The target is a DUF742 domain-containing protein from Bacteria candidate phyla, possibly a single domain of it.

Target sequence: MVDPGDRKMFAPVFRRQARSPEAEVYAVLGACEVGSTAARLADELVRSGRAIGVRAAVTKRVVELLDDLERVAQVERIPDGRYRVVKTGR

Starting antibody Fv, with heavy (HC) and light (LC) chains each numbered sequentially: VH: EVQLVQSGAEVKKPGESLKISCKGSGYNFTLFSIGWVRQMPGKGLEWMGIIALRNGSTRYSPSFQGQVTISADKSITTAYLQWSSLKASDTAMYYCARHFAFGGLPEDLLWGQGTLVTVSS VL: DIVMTQTPLSSPVTLGQPASISCRSSQSLLSISGRIFLSWLQQRPGQPPRLLIYEASNRASGVPDRFSGSGAGTDFTLKISRVEAEDVGVYYCMQLKRLPYTFGGGTKVEIK

Computed backbone of the complex, before any changes:
């Protein structure tokens, strides 16, 4: 994962996956039992090779994706600044 | 053809229960969220709540929290709006609307034809 | 909650003349990604609402080009360049930035 081009080092790129960037964020967040911050999700996406970019830029993209998911009720924002996948109780 | 088809008009008495439906067809039902909107006679639109079909998550407008239940059955691609005890003030037209869950594309907003609910003694 | 305030409440218009409808939000509808979560809906008499404009300025499929939307932040405008008989109805702005979604109070467009 670690050979970005010159311009790719300053813009976040989600690597080609079977899922969209929104679905990748949803899946990684769903694995976090107590939820996560956008910054920690960004760190995990970079560490796992799912995203490439400087930390601030990847974090900004993750916030955009989380806002999209929250807008349609797939994730929720917790008062302490974390996000989590909403559990239905099933 | 992509569409939302709602159940037919209902005439009920106060205190009765009711469950109305919104069936989606022509698209991948679980990729979207379904919202419910009330329009009282001669009045504007009021957003009631939403269900995310991927995981069953619901969110309600504060005015409707505890007043109705939103649910879905993915196996028949149908969302529901339900009252346990109707009031005369529940008389209104009820619309379902599809909101895109993936990619956040507002142009995917699609409306059902409406279900008229009349609650009178 | 984001409050949506719409003016005028009623807009009687001579056929073929322009109409202009204003919508103001209590909070910015601009996201950090530059997207604007404001939609305009049209409700003709006896019909369900339909999407007219999304993201403040984009016409939905099948919407004639006499409809245009503009604005950013908190102030938005829907314009009809030449009102036709089929344009009679109530127009709503709707914010989709934050749950709960909210609507403006509506503007009735009618031919005088």
């Amino acid at each position: 994962m670690v050979d970005p081009g010159d311009r790719k080092m300053f813009a976040p790129v989600f690597r080609r996956q079977a899922r969209s960037p929104e679905a990748e964020v949803y899946a990684v967040l769903g694995a976090c039992e107590v939820g996560s911050t956008a910054a920690r999700l960004a760190d995990e996406l970079v560490r796992s090779g799912r995203a490439i970019g400087v930390r601030a830029a990847v974090t900004k993209r993750v916030v955009e994706l989380l806002d999209d998911l929250e807008r349609v009720a797939q994730v929720e924002r917790i008062p302490d600044g974390r996000y989590r996948v909403v559990k239905t109780g099933r | 053809e992509v569409q939302l088809v709602q159940s037919g008009a209902e005439v009920k008495k106060p205190g009765e229960s009711l469950k109305i439906s919104c069936k989606g067809s022509g698209y991948n039902f679980t990729l979207f969220s379904i919202g419910w909107v009330r329009q009282m006679p001669g009045k504007g639109l009021e957003w009631m709540g939403i269900i995310a079909l991927r995981n069953g998550s619901t969110r309600y407008s504060p005015s409707f929290q505890g007043q109705v239940t939103i649910s879905a059955d993915k196996s028949i691609t149908t969302a529901y709006l339900q009252w346990s005890s109707l009031k005369a003030s529940d008389t209104a037209m009820y619309y379902c609307a599809r909101h895109f869950a993936f990619g956040g594309l507002p142009e995917d907003l699609l409306w059902g034809q409406g279900t008229l609910v009349t609650v009178s003694s | 909650d984001i409050v949506m305030t719409q003016t005028p409440l009623s807009s009687p218009v001579t056929l073929g003349q322009p109409a202009s409808i204003s919508c103001r939000s209590s909070q910015s509808l601009l996201s950090i990604s530059g997207r604007i979560f404001l939609s305009w809906l049209q409700q003709r008499p006896g019909q369900p609402p339909r999407l007219l404009i999304y993201e403040a300025s984009n016409r939905a499929s099948g919407v004639p080009d006499r409809f245009s939307g503009s604005g950013a932040g908190t102030d938005f405008t829907l314009k009809i360049s030449r009102v036709e008989a089929e344009d009679v109805g109530v127009y709503y702005c709707m914010q989709l930035k934050r749950l709960p979604y909210t609507f403006g109070g509506g503007t009735k467009v009618e031919i005088k």

All structures here are predicted, and every binding outcome is inferred from them rather than measured.

## Mutant 1: HC 59, LC 33

HC R59→K changes a CDR-H2 residue that grazes target A73, V75 and E76, while LC S33→T changes a CDR-L1 residue resting on target E64. Computed binding goes down, so the starting design remains the running best. No reliable complex is predicted, and either mutation could be responsible.

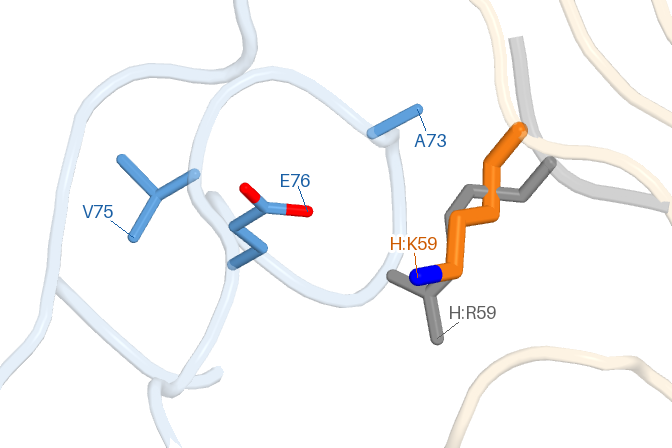
HC R59→K beside target A73, V75 and E76, with the old side chain gray, the new one orange and target residues blue. Only one of the repeated predictions is pictured each time, with dashes for its possible hydrogen bonds; the text counts only contacts that most of the models share.

## Mutant 2: HC 50

HC I50→L alters a CDR-H2 side chain lightly touching target V72 and A73. The mutation is predicted to be harmless, but is not kept. Leucine brushes only A73. HC S33 loses its hydrogen bond to the V72 backbone and HC A52 leaves A73, perhaps offset by a new hydrogen bond from HC N55 to target Q74.

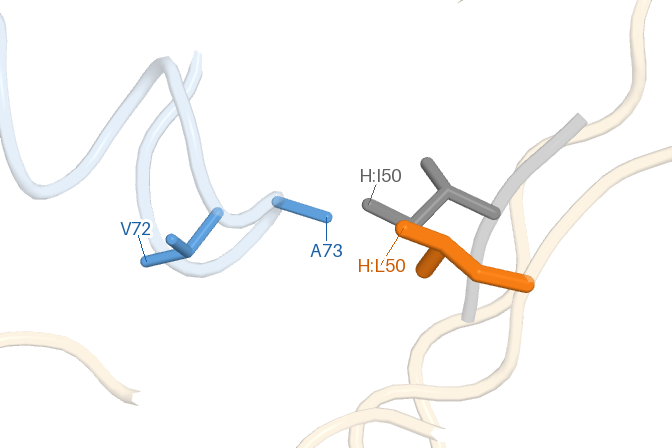
HC I50→L with target V72 and A73.

## Mutant 3: LC 32 and 33

LC I32→R and LC S33→R replace residues lying against target E64, with I32 also meeting target V63. The pair is predicted to be harmful and is dropped. The model cannot place the antibody confidently. Although E64 is acidic, adjacent arginines may be too bulky here.

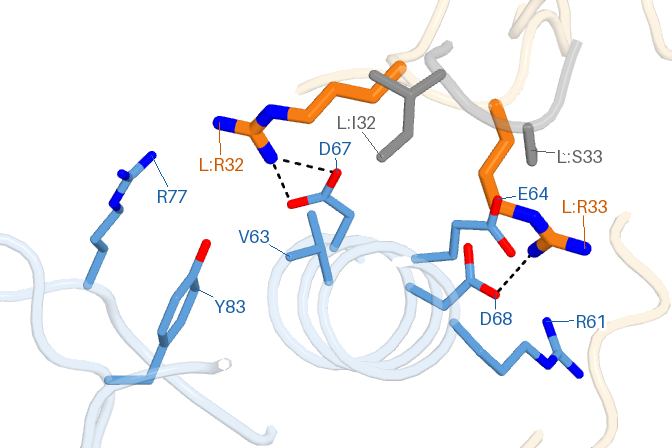
LC I32→R and LC S33→R with target R61, V63, E64, D67, D68, R77 and Y83.

## Mutant 4: HC 101

HC A101→P changes a CDR-H3 alanine with no consistent target contact. Computed binding goes up, making this the running best. Proline settles against target V72, as do HC S33 and HC I50, although LC K97 loses its backbone hydrogen bond to target R71. The compact ring probably adds nonpolar contact while restraining the loop.

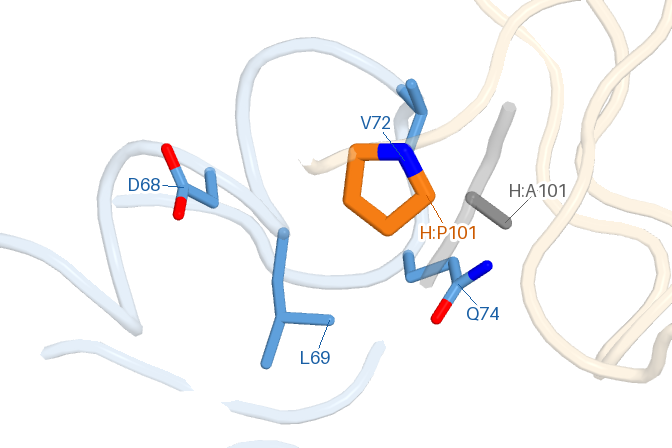
HC A101→P with target D68, L69, V72 and Q74.

## Mutant 5: HC 54 and 100, LC 32 and 97

HC R54→I replaces an arginine that lies against target Y26 and Q74 and hydrogen-bonds to the latter. LC I32→K changes the contact with target V63 and E64. HC F100→S and LC K97→R replace residues that skim target V72 and R71, respectively.

The set is predicted to be helpful, and all four join the running best. HC I54 retains the packing, and the HC S100 backbone hydrogen-bonds to R71. Target D67 gains a salt bridge from LC R97, plus packing and a backbone hydrogen bond from LC K32, which also nears the like-charged target R77. Engaging D67 plausibly helps, but no mutation can take sole credit.

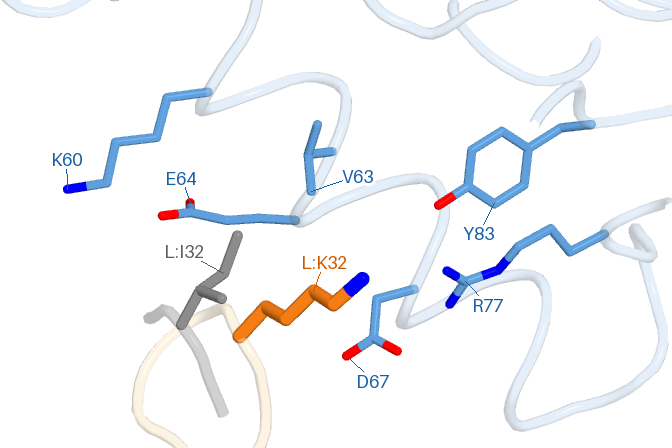
LC I32→K with target K60, V63, E64, D67, R77 and Y83.

## Mutant 6: HC 102 and 107, LC 33 and 37

HC F102→P, LC S33→K and LC F37→M change residues resting on target E22, E64 and R71, respectively; HC E107→S changes one without a steady contact. Computed binding holds level, and none is carried forward. HC P102 spreads across target E22, D68, L69, V72 and Q74, and LC K33 forms salt bridges with E22 and D68. These gains may be cancelled by the lysine's proximity to target R61 and by lost backbone hydrogen bonds from HC L31 and HC S100.

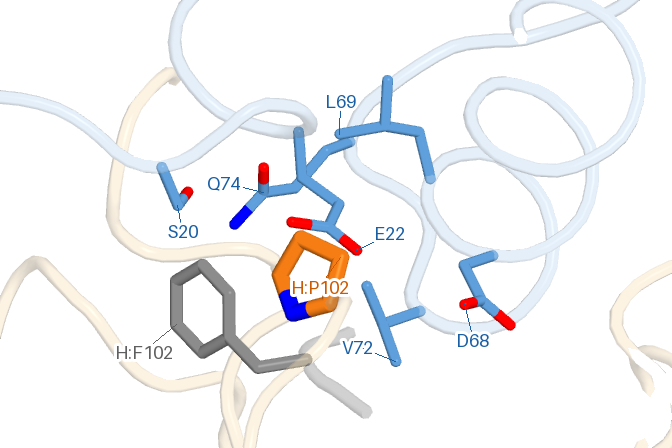
HC F102→P with target S20, E22, D68, L69, V72 and Q74.

## Mutant 7: HC 101, LC 31

HC P101→F replaces the proline now against target L69 and V72, and LC S31→H replaces a serine grazing target D67. Computed binding drops sharply, and both are discarded. No dependable pose emerges. Either larger ring might crowd the target helix.

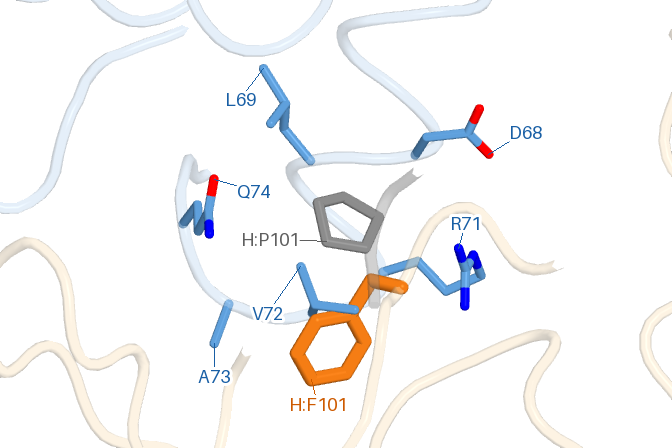
HC P101→F overlaid on the earlier pose, near target L69, R71 and V72.

## Mutant 8: LC 37

LC F37→D exchanges the CDR-L1 ring lying against target R71 for an acid. This is predicted to be very harmful and is rejected. The complex becomes uncertain. Opposite charge is apparently not enough: arginine also offers a long packing surface, which a short aspartate would cover poorly.

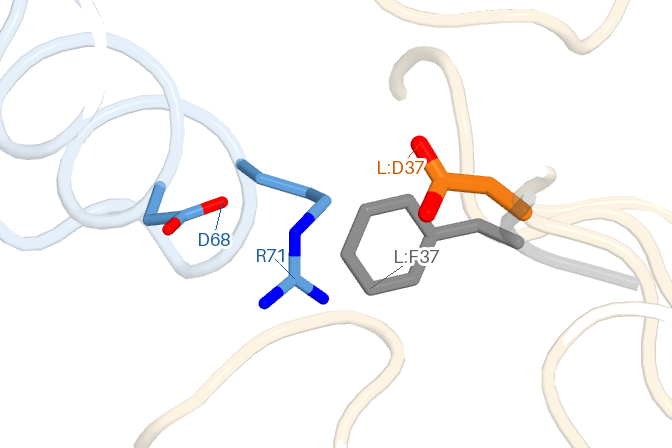
LC F37→D overlaid on the earlier pose, with target D68 and R71.

## Mutant 9: HC 99, LC 33

HC H99→Y alters a CDR-H3 residue just touching target V72, and LC S33→K alters the contact with target E64. Computed binding goes down steeply, so the running best stands. Tyrosine still only skims V72, lysine adds a salt bridge to target D68, and HC A52 leaves target A73. These contacts hardly explain the loss. Mutant 6 tolerates the lysine, which casts suspicion on tyrosine without isolating it.

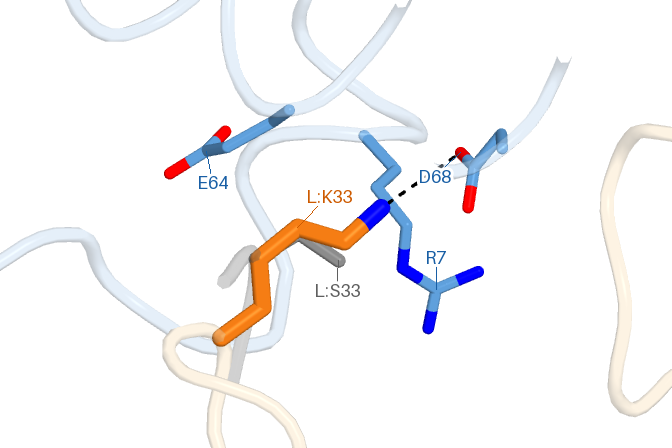
LC S33→K with target R7, E64 and D68.

## Mutant 10: HC 50

HC I50→F enlarges a side chain now seated against target V72. Predicted to be strongly harmful, it is set aside. The model finds no convincing arrangement. Since leucine is tolerated in the starting design, the limit is probably size.

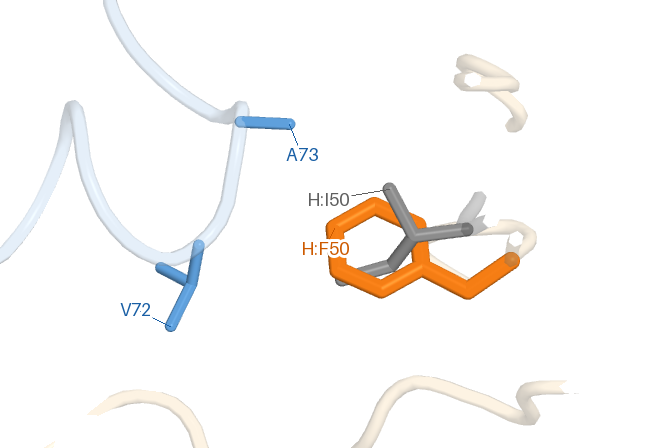
HC I50→F with target V72 and A73.

## Mutant 11: HC 101

HC P101→F, this time alone, replaces the proline on target L69 and V72. Computed binding falls a long way, and proline stays. Phenylalanine meets target V72 and Q74 but not L69. Despite some new contacts elsewhere, HC I50 leaves V72, HC A52 leaves target A73, and HC L31 loses its backbone hydrogen bond to Q74. The large ring seems to unseat its neighbors.

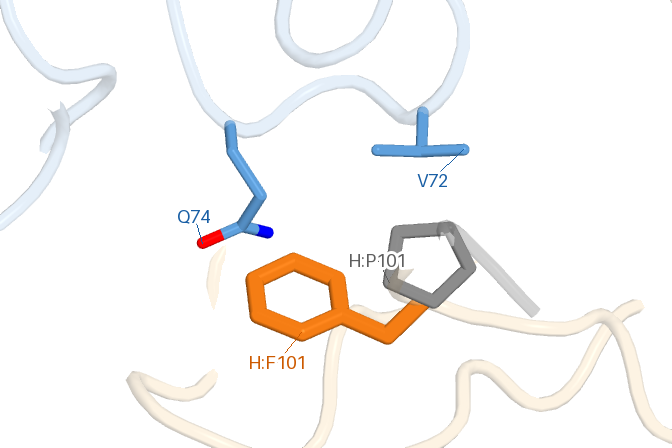
HC P101→F with target V72 and Q74, the old binder overlaid on the new pose.

## Mutant 12: HC 101, LC 32

HC P101→Y changes the same contact with target L69 and V72, while LC K32→F replaces the lysine on target D67. The combination is predicted to be very harmful and is not kept. Tyrosine merely brushes target E22. Phenylalanine touches target V63 and D67 but lacks the backbone hydrogen bond, so both sites may contribute.

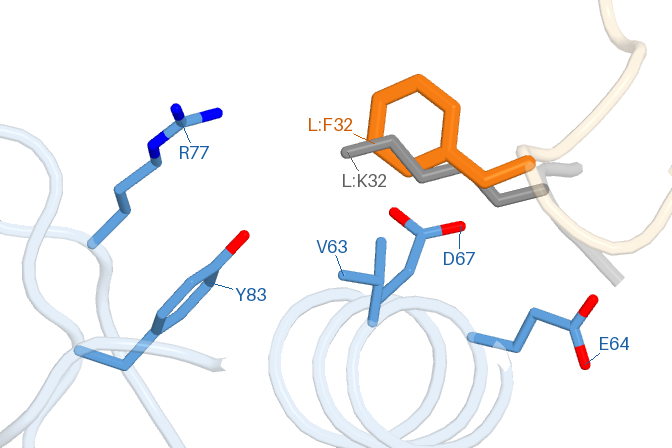
LC K32→F with target V63, E64, D67, R77 and Y83.

## Mutant 13: HC 31 and 100

HC L31→I in CDR-H1 and the reversion HC S100→F change residues whose backbones hydrogen-bond to target Q74 and R71, respectively. Computed binding goes down markedly, and neither is retained. There is no trustworthy pose to inspect, though altered branching or bulk could displace those backbones.

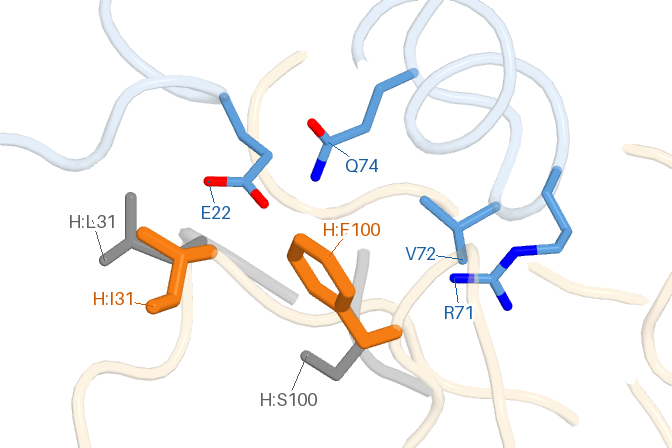
HC S100→F and HC L31→I overlaid on the earlier pose, with target E22, R71, V72 and Q74.

## Mutant 14: HC 52 and 101, LC 35 and 101

HC A52→E changes an alanine against target A73 and Q74, and HC P101→N changes the proline against target L69 and V72. LC R35→Q replaces a salt-bridge partner of target D68, while LC Y101→F removes a hydroxyl from the residue hydrogen-bonded to target R71's backbone. Together they are predicted to be severely harmful and are discarded. The pose is unresolved, and any of the four could contribute.

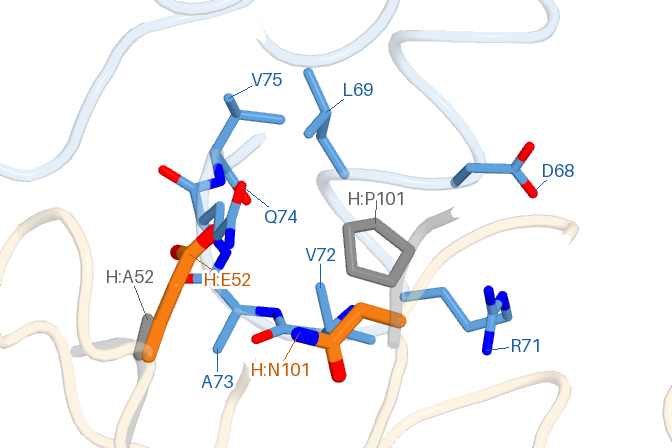
HC P101→N and HC A52→E overlaid on the earlier pose, near target L69, V72, A73 and Q74.

## Mutant 15: LC 35

LC R35→D reverses a CDR-L1 charge paired with target D68 but close to target R71. Computed binding goes down, so arginine stays. Aspartate pairs with target K8 instead, and packing from HC A52 to target A73 and from LC S33 to target E64 is lost. The D68 bridge apparently outweighs any repulsion from R71.

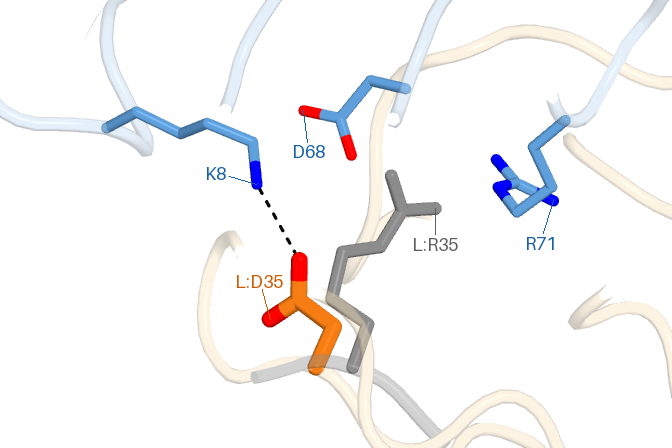
LC R35→D with target K8, D68 and R71.

## Mutant 16: HC 109, LC 37

HC L109→E changes a CDR-H3 residue with no regular target contact, and LC F37→M changes the ring on target R71. Computed binding goes up, and both enter the running best. Methionine maintains the R71 contact, glutamate finds no steady partner, and HC L31 gains packing on target E22, A23 and Y26, while CDR-H2 loses some contacts. Flexible methionine may let the antibody resettle, but an indirect effect of glutamate is also possible.

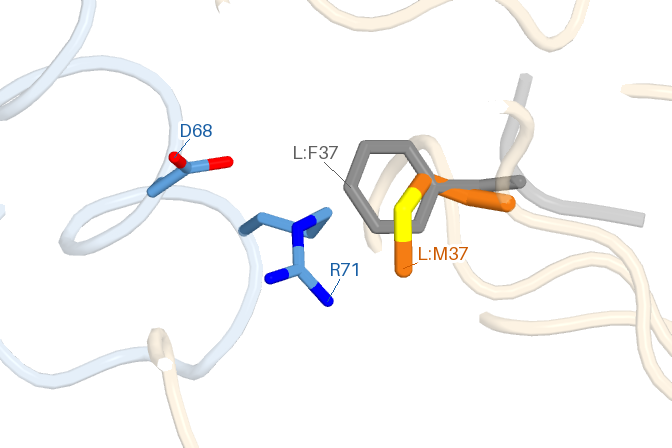
LC F37→M with target D68 and R71.

## Mutant 17: HC 100 to 102, LC 31

HC S100→Y, HC P101→Q and HC F102→P rewrite a stretch that hydrogen-bonds to target R71 and covers target S20, E22, D68, L69 and V72. LC S31→V changes a serine skimming target D67 and D68. Computed binding drops steeply, and the mutant is rejected. Tyrosine has no stable contact, glutamine keeps only V72, and the new proline and valine lie against R71. Losing the loop's broad packing and backbone bond is the likely cost.

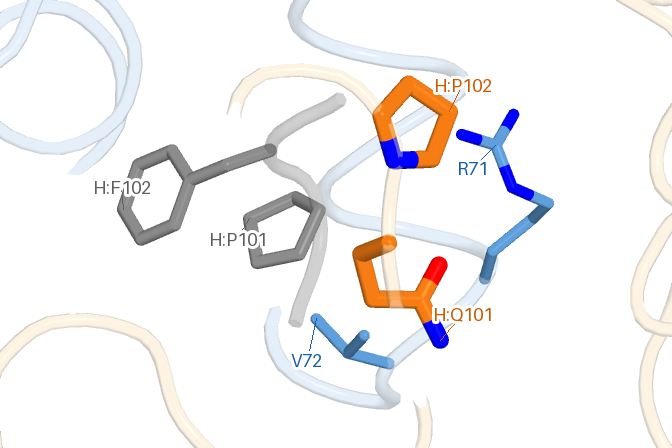
HC P101→Q and HC F102→P with target R71 and V72, the old binder overlaid on the new pose.

## The resulting design

Mutant 16 is the best overall, with computed binding far above the start. It carries HC R54→I, F100→S, A101→P and L109→E, together with LC I32→K, F37→M and K97→R.

Final sequence: VH: EVQLVQSGAEVKKPGESLKISCKGSGYNFTLFSIGWVRQMPGKGLEWMGIIALINGSTRYSPSFQGQVTISADKSITTAYLQWSSLKASDTAMYYCARHSPFGGLPEDELWGQGTLVTVSS VL: DIVMTQTPLSSPVTLGQPASISCRSSQSLLSKSGRIMLSWLQQRPGQPPRLLIYEASNRASGVPDRFSGSGAGTDFTLKISRVEAEDVGVYYCMQLRRLPYTFGGGTKVEIK

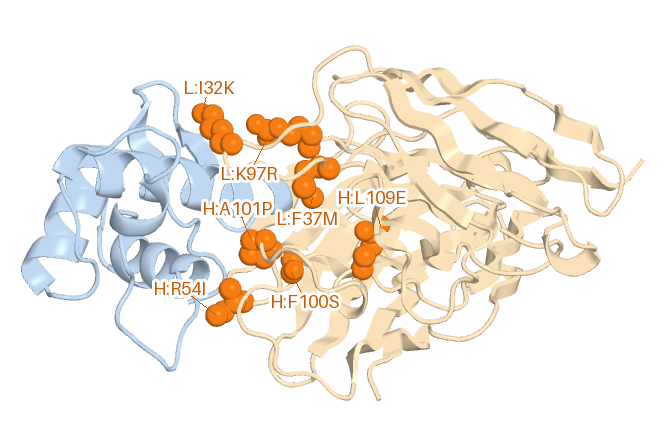
The final complex, with the target pale blue, the binder pale orange and side chains that differ from the start as orange spheres.

## What the target wants

The predictions favor compact nonpolar side chains around target L69 and V72: proline at HC 101 and an isoleucine-sized residue at HC 50. Hydrogen bonds surround this patch, from LC Y101, HC S33, HC S57 and HC N55 to the target backbone at R71 through Q74, and from the HC L31 and HC S100 backbones to target Q74 and R71. Nonpolar HC L31, HC I54 and HC F102 cover the surface around target E22 and Y26.

On the light chain, the predictions favor basic residues at LC 32, 35 and 97 facing target D67 and D68, with the clearest evidence for LC R35. Target R71 is best met by a sizable nonpolar residue at LC 37, such as methionine or phenylalanine.

They disfavor aromatic rings at HC 50 and HC 101, and aspartate at LC 35 or LC 37. No mutant adding positive charge at LC 33 improves computed binding, even when salt bridges form, so new charge pairs are best pursued where the central packing and backbone hydrogen bonds survive.